The target is excinuclease ABC subunit C (UvrC), a bacterial DNA-repair nuclease; the chain shown may be one domain of it: MYYVYLIRSDAHAAQRYVGFTTDLKKRLAAHNAGKSLHTAKYRPWSLVSYHAFADKRRAQEFEHYLKSGSGKAFANKRFW
The starting binder is a nanobody, a single antibody domain that binds mainly through three loops, CDR1 to CDR3: QVQLQESGGGLEQAGDSLRLSCAASGLTSGRDNMGWFRQAPGKEREFVAYILWFGNSIYYTNSVKGRFTISRDNAKNTVYLQMNSLKPEDTAVYYCARRVRRPGGGLGAGPIYWGQGTQVTVSS

Modelled complex:
Amino acid sequence: MYYVYLIRSDAHAAQRYVGFTTDLKKRLAAHNAGKSLHTAKYRPWSLVSYHAFADKRRAQEFEHYLKSGSGKAFANKRFW
Amino acid sequence: QVQLQESGGGLEQAGDSLRLSCAASGLTSGRDNMGWFRQAPGKEREFVAYILWFGNSIYYTNSVKGRFTISRDNAKNTVYLQMNSLKPEDTAVYYCARRVRRPGGGLGAGPIYWGQGTQVTVSS
């Protein structure tokens, strides 16, 4: 399974991150252990939502969409 | 609503130990994330130790690894921070925090609640 996940900083409420992974538990652990440059400063991170796909391309397309202008608007309304 | 009450702060000497408690009241769940933050004078609040419901994982900031231990007592709805081998740089106001589950049983993170803070002072 391929996951697109949305995480929010518990200490810095404006900080949000959208990511892609095949192992959601391990990837969230890496963010909270400070192993990612983009997220280490704003630890800890809570999982807001995740979306599982059987097809890798569909997952990557969804990640790209959520990072686009229209996808951000959708995510603000439905997820964040 | 969730209310958080810290206790156990005080004045200690370097090398000593101290245990903080955070009792929660109100609507909580087994899927809450919870932990401890601290803020020294003139500095930003930093995370200290955190329990994540997802994956049942515990994380510490690097400067406290091996010295501090976070734990919880579900029967008392209480989170603890055992602080061993205290150093002057651990001096701060310590806050507990709890991010509750989104209402309606979804996976999303809900609101975060903060305690009032408890002062820990470590003299050399």

Residues are numbered sequentially along each chain as shown, not by an antibody scheme. Every structure and every verdict below is a computer prediction; none of it was measured in an assay.

The site on the target combines a helical face (Leu24, Lys25, Leu28, Ala29, Asn32), the edge of a strand (Ser46, Leu47, Val48, with Tyr50 further along), and a loop around Asp10 and Pro44. It is largely greasy, with a few charges, notably Arg8 and Asp10.

In the starting model, the binder's CDR2 covers the helices: Phe54 nestles among Leu24, Lys25, Leu28 and Leu47, while Tyr59 rests on Ala29 and Asn32. Tyr50 hydrogen-bonds to the target's Asp10 and leans on Pro44. From CDR3, Arg99 forms a salt bridge with Asp10, Ile112 lies against the same residue, and Leu107 covers the target's Tyr50. The backbones of Gly108 and Ala109 hydrogen-bond with those of Val48 and Leu47. CDR1 adds a hydrogen bond from Asn33 to Ser46, and framework residues Phe37 and Phe47 sit near Pro44.

Each candidate below is built on the incumbent, the best design so far, and takes its place only if predicted to be better.

Candidate 1: S57N

This replacement exchanges one small polar CDR2 side chain for a slightly larger one. It is predicted to be neutral, and the incumbent stays. Ser57 has no steady contact with the target, and Asn57 only grazes Ala29. Nearby, the binder's Tyr59 also reaches the target's Ala33. Gains this light would be expected to change little.

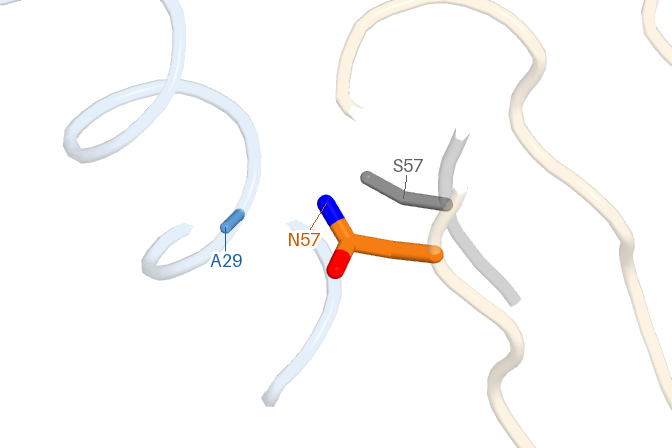
Close-up of S57N, with the old side chain in gray, the new one in orange and the target's Ala29 in blue. The close-ups each come from a single predicted structure, whose polar contacts are dashed; the text goes by what most predictions agree on, which may be fewer bonds.

Candidate 2: S57N and A109V

The same Asn57 returns, now paired with a larger hydrophobic residue at position 109 in CDR3. Together the two replacements are predicted to be beneficial, and this candidate becomes the incumbent. Ala109 offers only its backbone hydrogen bond to Leu47. Val109 keeps that bond and adds side-chain contact with Ser46, Leu47 and Val48. Since S57N alone was neutral, the gain probably comes from A109V, plausibly because the larger hydrophobic side chain covers more of the strand.

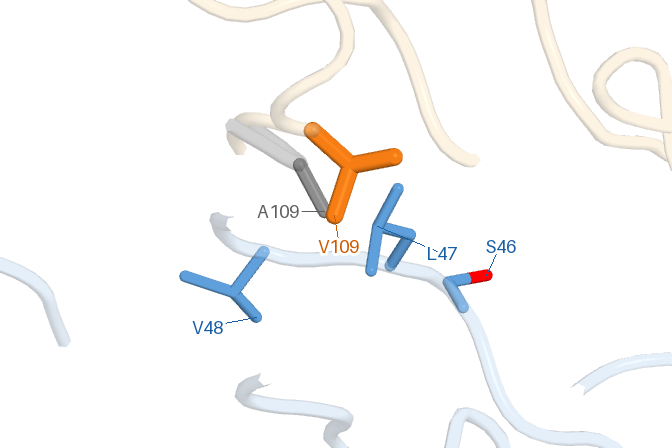
Close-up of A109V beside the target's Ser46, Leu47 and Val48.

Candidate 3: L107G

Here a CDR3 leucine gives way to glycine, which has no side chain. The result is expected to be a weaker binder, so the incumbent holds. Leu107 lies against the target's Leu47 and Tyr50, whereas the model cannot place Gly107 with any certainty. The likely cost is the hydrophobic cover that leucine gave those two residues.

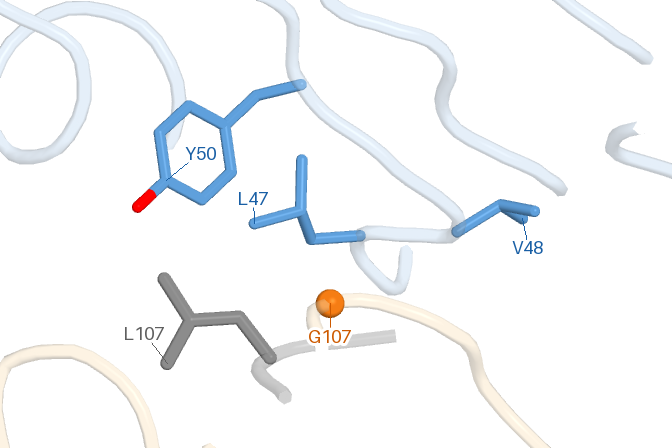
Close-up of L107G, with the variant laid onto the earlier design's pose, near the target's Leu47, Val48 and Tyr50.

Candidate 4: V109L

Position 109 is tested again, with a longer hydrophobic side chain. Predicted binding is weaker, and Val109 remains. Leu109 still touches Ser46, Leu47 and Val48, but the backbone hydrogen bond to Leu47 is gone. The extra length may fit poorly beside the strand, so that side-chain contact is kept at the expense of that bond.

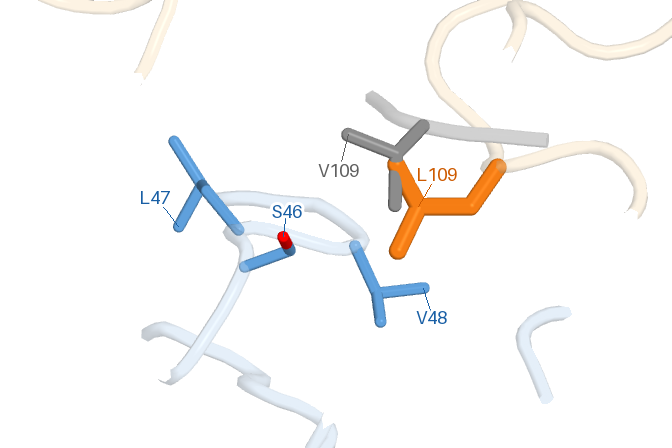
Close-up of V109L beside the target's Ser46, Leu47 and Val48.

Candidate 5: R101Y

A charged CDR3 residue becomes an aromatic one. The replacement is predicted to be deleterious and is not carried forward. That is surprising on contacts alone: Arg101 has no steady partner on the target, while Tyr101 lies against Leu47 and its side chain hydrogen-bonds to that residue's backbone. The listed contacts do not explain the loss, a reminder that an added contact is no guarantee of stronger predicted binding.

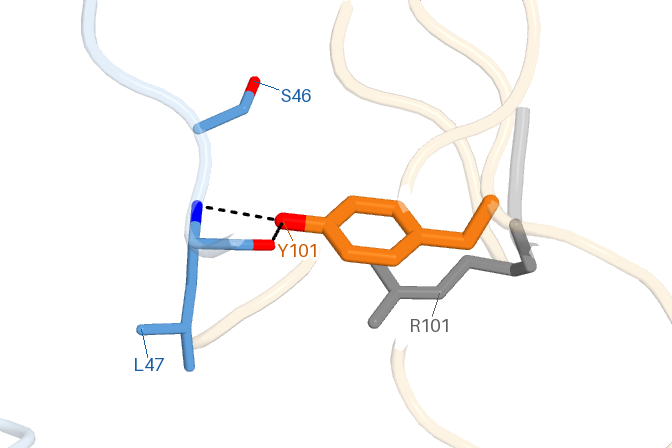
Close-up of R101Y, with the target's Ser46 and Leu47.

Candidate 6: G55A

This replacement adds a single methyl group in CDR2, next to Phe54. The candidate is expected to be a weaker binder, and Gly55 stays. Gly55 makes only slight contact with Lys25, and the position of Ala55 is too uncertain to interpret. The contacts therefore offer no clear reason for the loss.

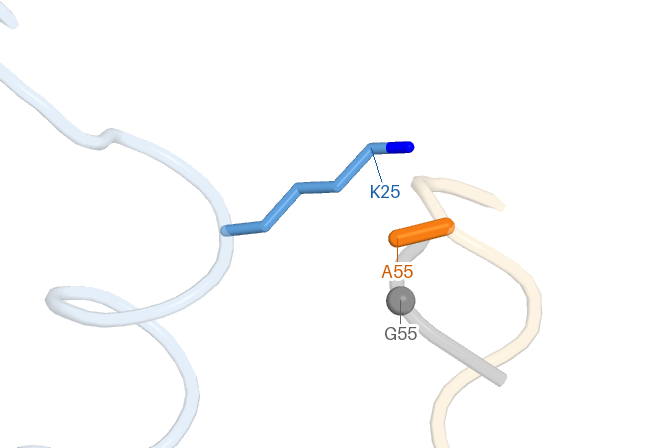
Close-up of G55A near the target's Lys25.

Candidate 7: V109I

Isoleucine is branched like valine but one carbon longer. Predicted binding is weaker here too, and the incumbent is unchanged. Ile109 touches Arg8 and Val48, losing Ser46, Leu47 and the backbone hydrogen bond to Leu47. As with leucine, the added bulk seems to disturb the fit that valine has against the strand.

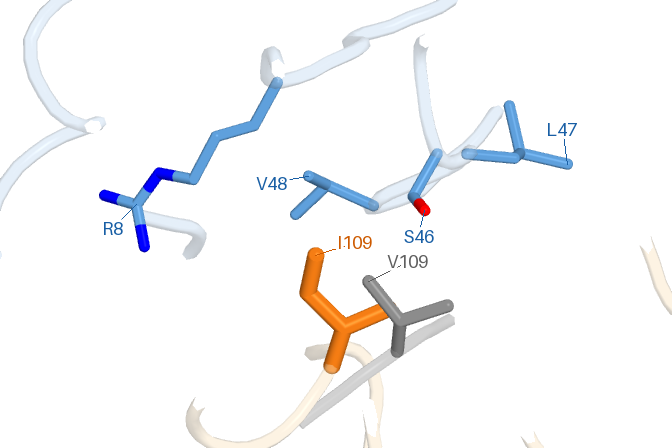
Close-up of V109I with the target's Arg8, Ser46, Leu47 and Val48.

Candidate 8: L107S

Position 107 now receives a small polar side chain. This is predicted to be strongly deleterious, and Leu107 is retained. Leucine's contacts with Leu47 and Tyr50 are replaced by a serine that the model cannot place reliably. A short, polar group is a poor substitute for leucine's hydrophobic surface, which probably accounts for at least part of the drop.

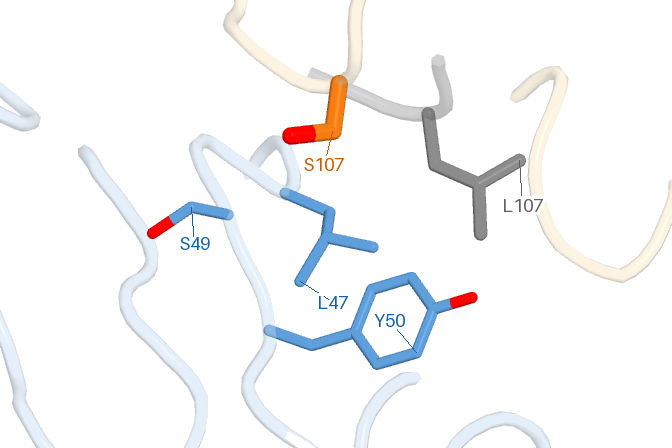
Close-up of L107S, with the variant laid onto the earlier design's pose, near the target's Leu47, Ser49 and Tyr50.

Candidate 9: Y50Q

In CDR2, the binder's Tyr50 loses its aromatic ring and gains a polar amide. The candidate is expected to be a much weaker binder and is set aside. Tyr50 both hydrogen-bonds to Asp10 and covers Pro44; Gln50 has no dependable position in the model. Glutamine can still form hydrogen bonds, so the missing ring, with its broad surface for Pro44, is a reasonable suspect.

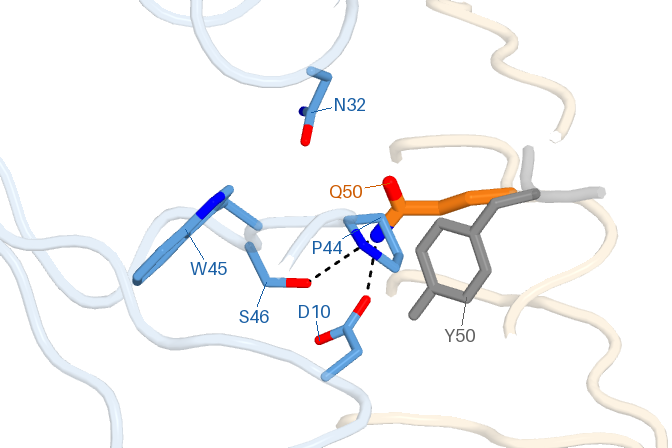
Close-up of Y50Q with the target's Asp10, Asn32, Pro44, Trp45 and Ser46.

Candidate 10: Y59I

Another CDR2 tyrosine is replaced, this time by a compact aliphatic residue. Predicted binding is much stronger, and the candidate becomes the incumbent. Tyr59 rests on Asn32 and Ala33; Ile59 keeps Asn32 and exchanges Ala33 for Pro44. The number of neighbors hardly changes, so the inference is about character: a smaller, purely hydrophobic side chain may suit this spot beside proline better than a bulky ring with a polar hydroxyl.

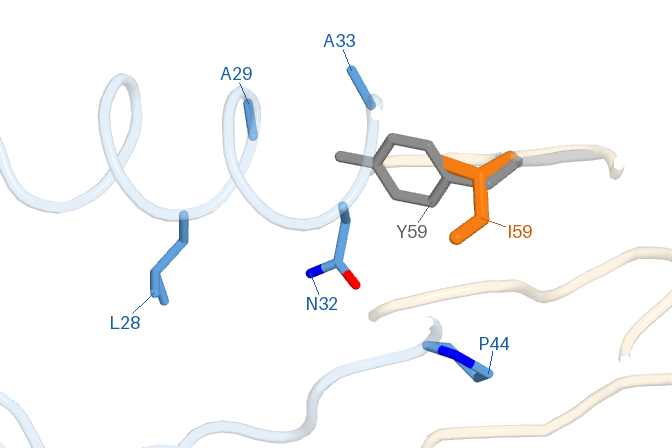
Close-up of Y59I with the target's Leu28, Ala29, Asn32, Ala33 and Pro44.

Candidate 11: G55A

The replacement from Candidate 6 is tried again, now with Ile59 in place of Tyr59. This time it is predicted to be beneficial, and Ala55 joins the incumbent. Gly55 only brushes Lys25, whereas Ala55 sits against Ala29, a small hydrophobic match. Residue 59 is the only difference between the two backgrounds, so the value of Ala55 appears to depend on its neighbor, perhaps because isoleucine leaves more room than tyrosine.

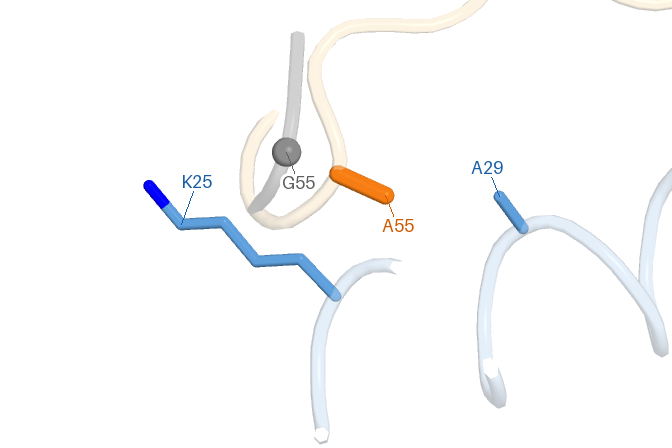
Close-up of G55A with the target's Lys25 and Ala29.

Candidate 12: D32Y

In CDR1, a small acidic residue becomes a large aromatic one. The change is predicted to be strongly deleterious, and Asp32 stays. Neither side chain steadily touches the target, so any effect must be indirect. Elsewhere, Arg99 no longer lies against Arg8 and Val109 loses its backbone hydrogen bond to Leu47, although Gly108 gains one with Val48. Swapping a small charge for a bulky ring may disturb the binder's own loops.

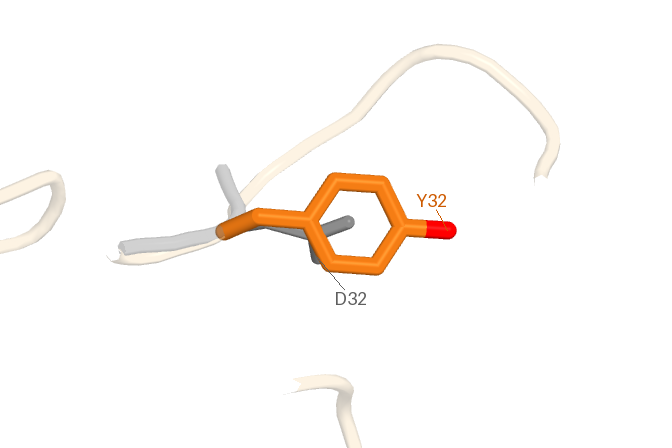
Close-up of D32Y, where no target residue is close enough to be drawn.

Candidate 13: R101Y and V109L

Two replacements seen singly before are now combined. The pair is predicted to be neutral, and the incumbent remains. Tyr101 again meets Leu47 through side-chain contact and a hydrogen bond to its backbone, while Leu109 touches Ser46 and Val48 without the backbone bond to Leu47. Arg102 loses its hydrogen bond to the backbone of Phe79 and Arg99 its contact with Arg8, but Phe54, Asn57 and Leu107 each gain a neighbor. Gains and losses may roughly cancel. Each change was unfavorable alone, but in an earlier background, so the two effects cannot be separated here.

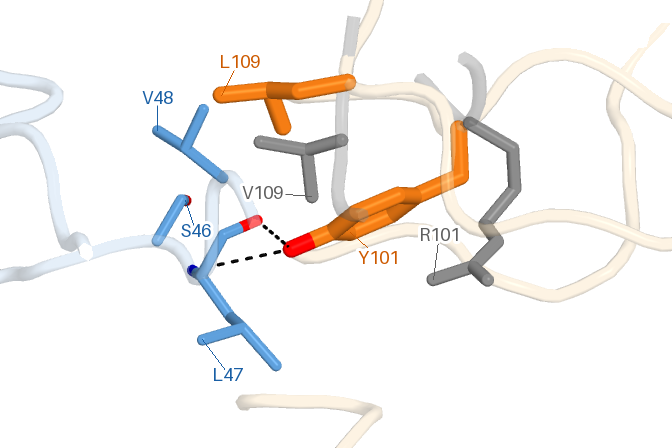
Close-up of V109L and R101Y with the target's Ser46, Leu47 and Val48.

Candidate 14: I112N

Near the end of CDR3, a hydrophobic side chain is exchanged for a polar amide. The candidate is expected to be a much weaker binder, and Ile112 is kept. Ile112 lies against Asp10; Asn112 has no steady contact with the target, and Arg99 also loses its contact with Arg8. The position seems to need hydrophobic bulk, which asparagine does not supply.

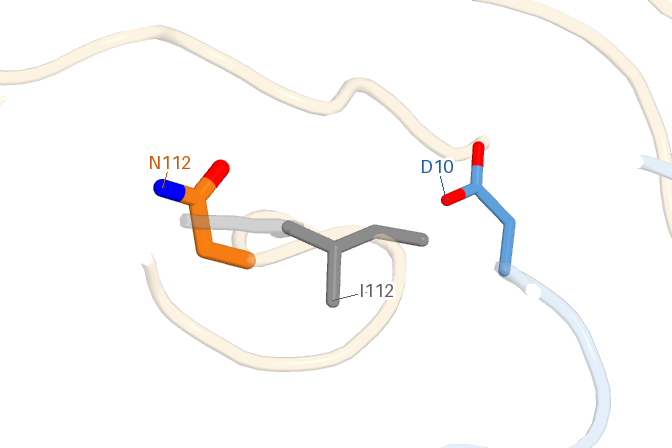
Close-up of I112N near the target's Asp10.

Candidate 15: G30S and L107G

A small polar residue enters CDR1 while Leu107 is again cut back to glycine. Together they are predicted to be deleterious, and neither is kept. Position 30 has no steady contact before or after. Leu107 covers the target's Tyr50, while Gly107 makes only marginal contact with Val48. Ala55 also leaves Ala29, and Val109 loses both Ser46 and its backbone bond to Leu47. L107G was unfavorable on its own earlier, so the missing leucine is a likely contributor, but the share due to G30S is unknown.

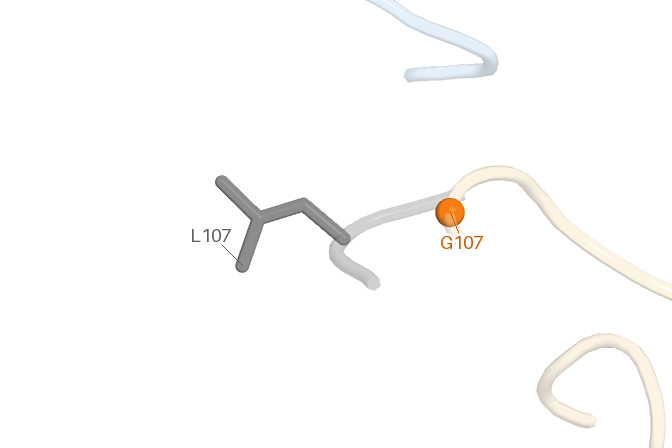
Close-up of L107G, with the old binder laid onto the new pose and no target residue close enough to be drawn.

Candidate 16: I112L

Leucine has the same number of carbons as isoleucine, but branches at a different point. The replacement is predicted to be neutral, so the incumbent stands. Leu112 keeps the contact with Asp10, while Arg102 loses its hydrogen bond to the backbone of Phe79. Similar size and greasiness probably explain why the swap is tolerated.

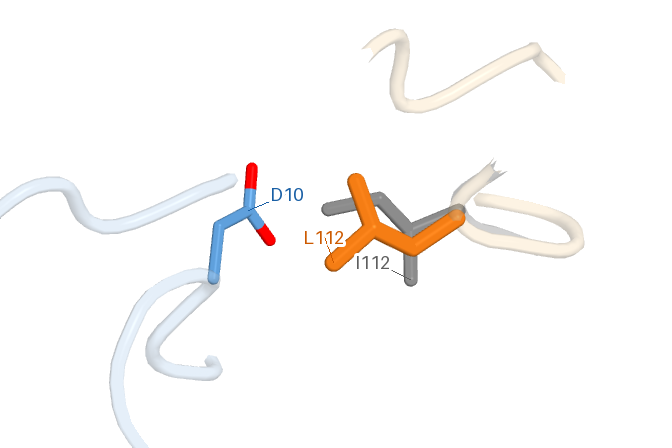
Close-up of I112L near the target's Asp10.

The best design is therefore the incumbent set at Candidate 11, which carries S57N, A109V, Y59I and G55A. Its predicted binding is far stronger than that of the starting nanobody: QVQLQESGGGLEQAGDSLRLSCAASGLTSGRDNMGWFRQAPGKEREFVAYILWFANNIIYTNSVKGRFTISRDNAKNTVYLQMNSLKPEDTAVYYCARRVRRPGGGLGVGPIYWGQGTQVTVSS

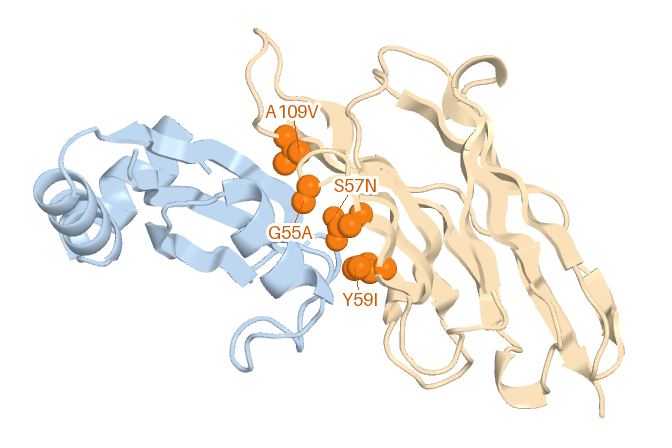
The whole final complex, with the target in pale blue, the binder in pale orange and the side chains that differ from the start shown as orange spheres.

What this target wants from a binder

The predictions favor a hydrophobic surface shaped closely to the strand and helices, anchored around Asp10. Along the strand, position 107 favors leucine over glycine or serine. Position 109 favors valine: alanine seems too small, while leucine and isoleucine were each unfavorable alone, though leucine was tolerated alongside R101Y.

Around Asp10 and Pro44, position 50 favors tyrosine over glutamine, and position 112 accepts isoleucine or leucine but not asparagine. Arg99 pairs with Asp10 throughout the final model, but it was never varied, so its importance rests on contacts alone.

Over the helices, position 59 favors isoleucine over tyrosine. Alanine at 55 helps only with that isoleucine in place, so neighboring positions are best tested together. Position 57 accepts serine or asparagine.

The predictions advise against polar replacements at the buried hydrophobic positions, and against assuming that residues without target contacts are free to change: D32Y was among the most damaging replacements. R101Y adds the matching caution that new contacts alone do not ensure a better design.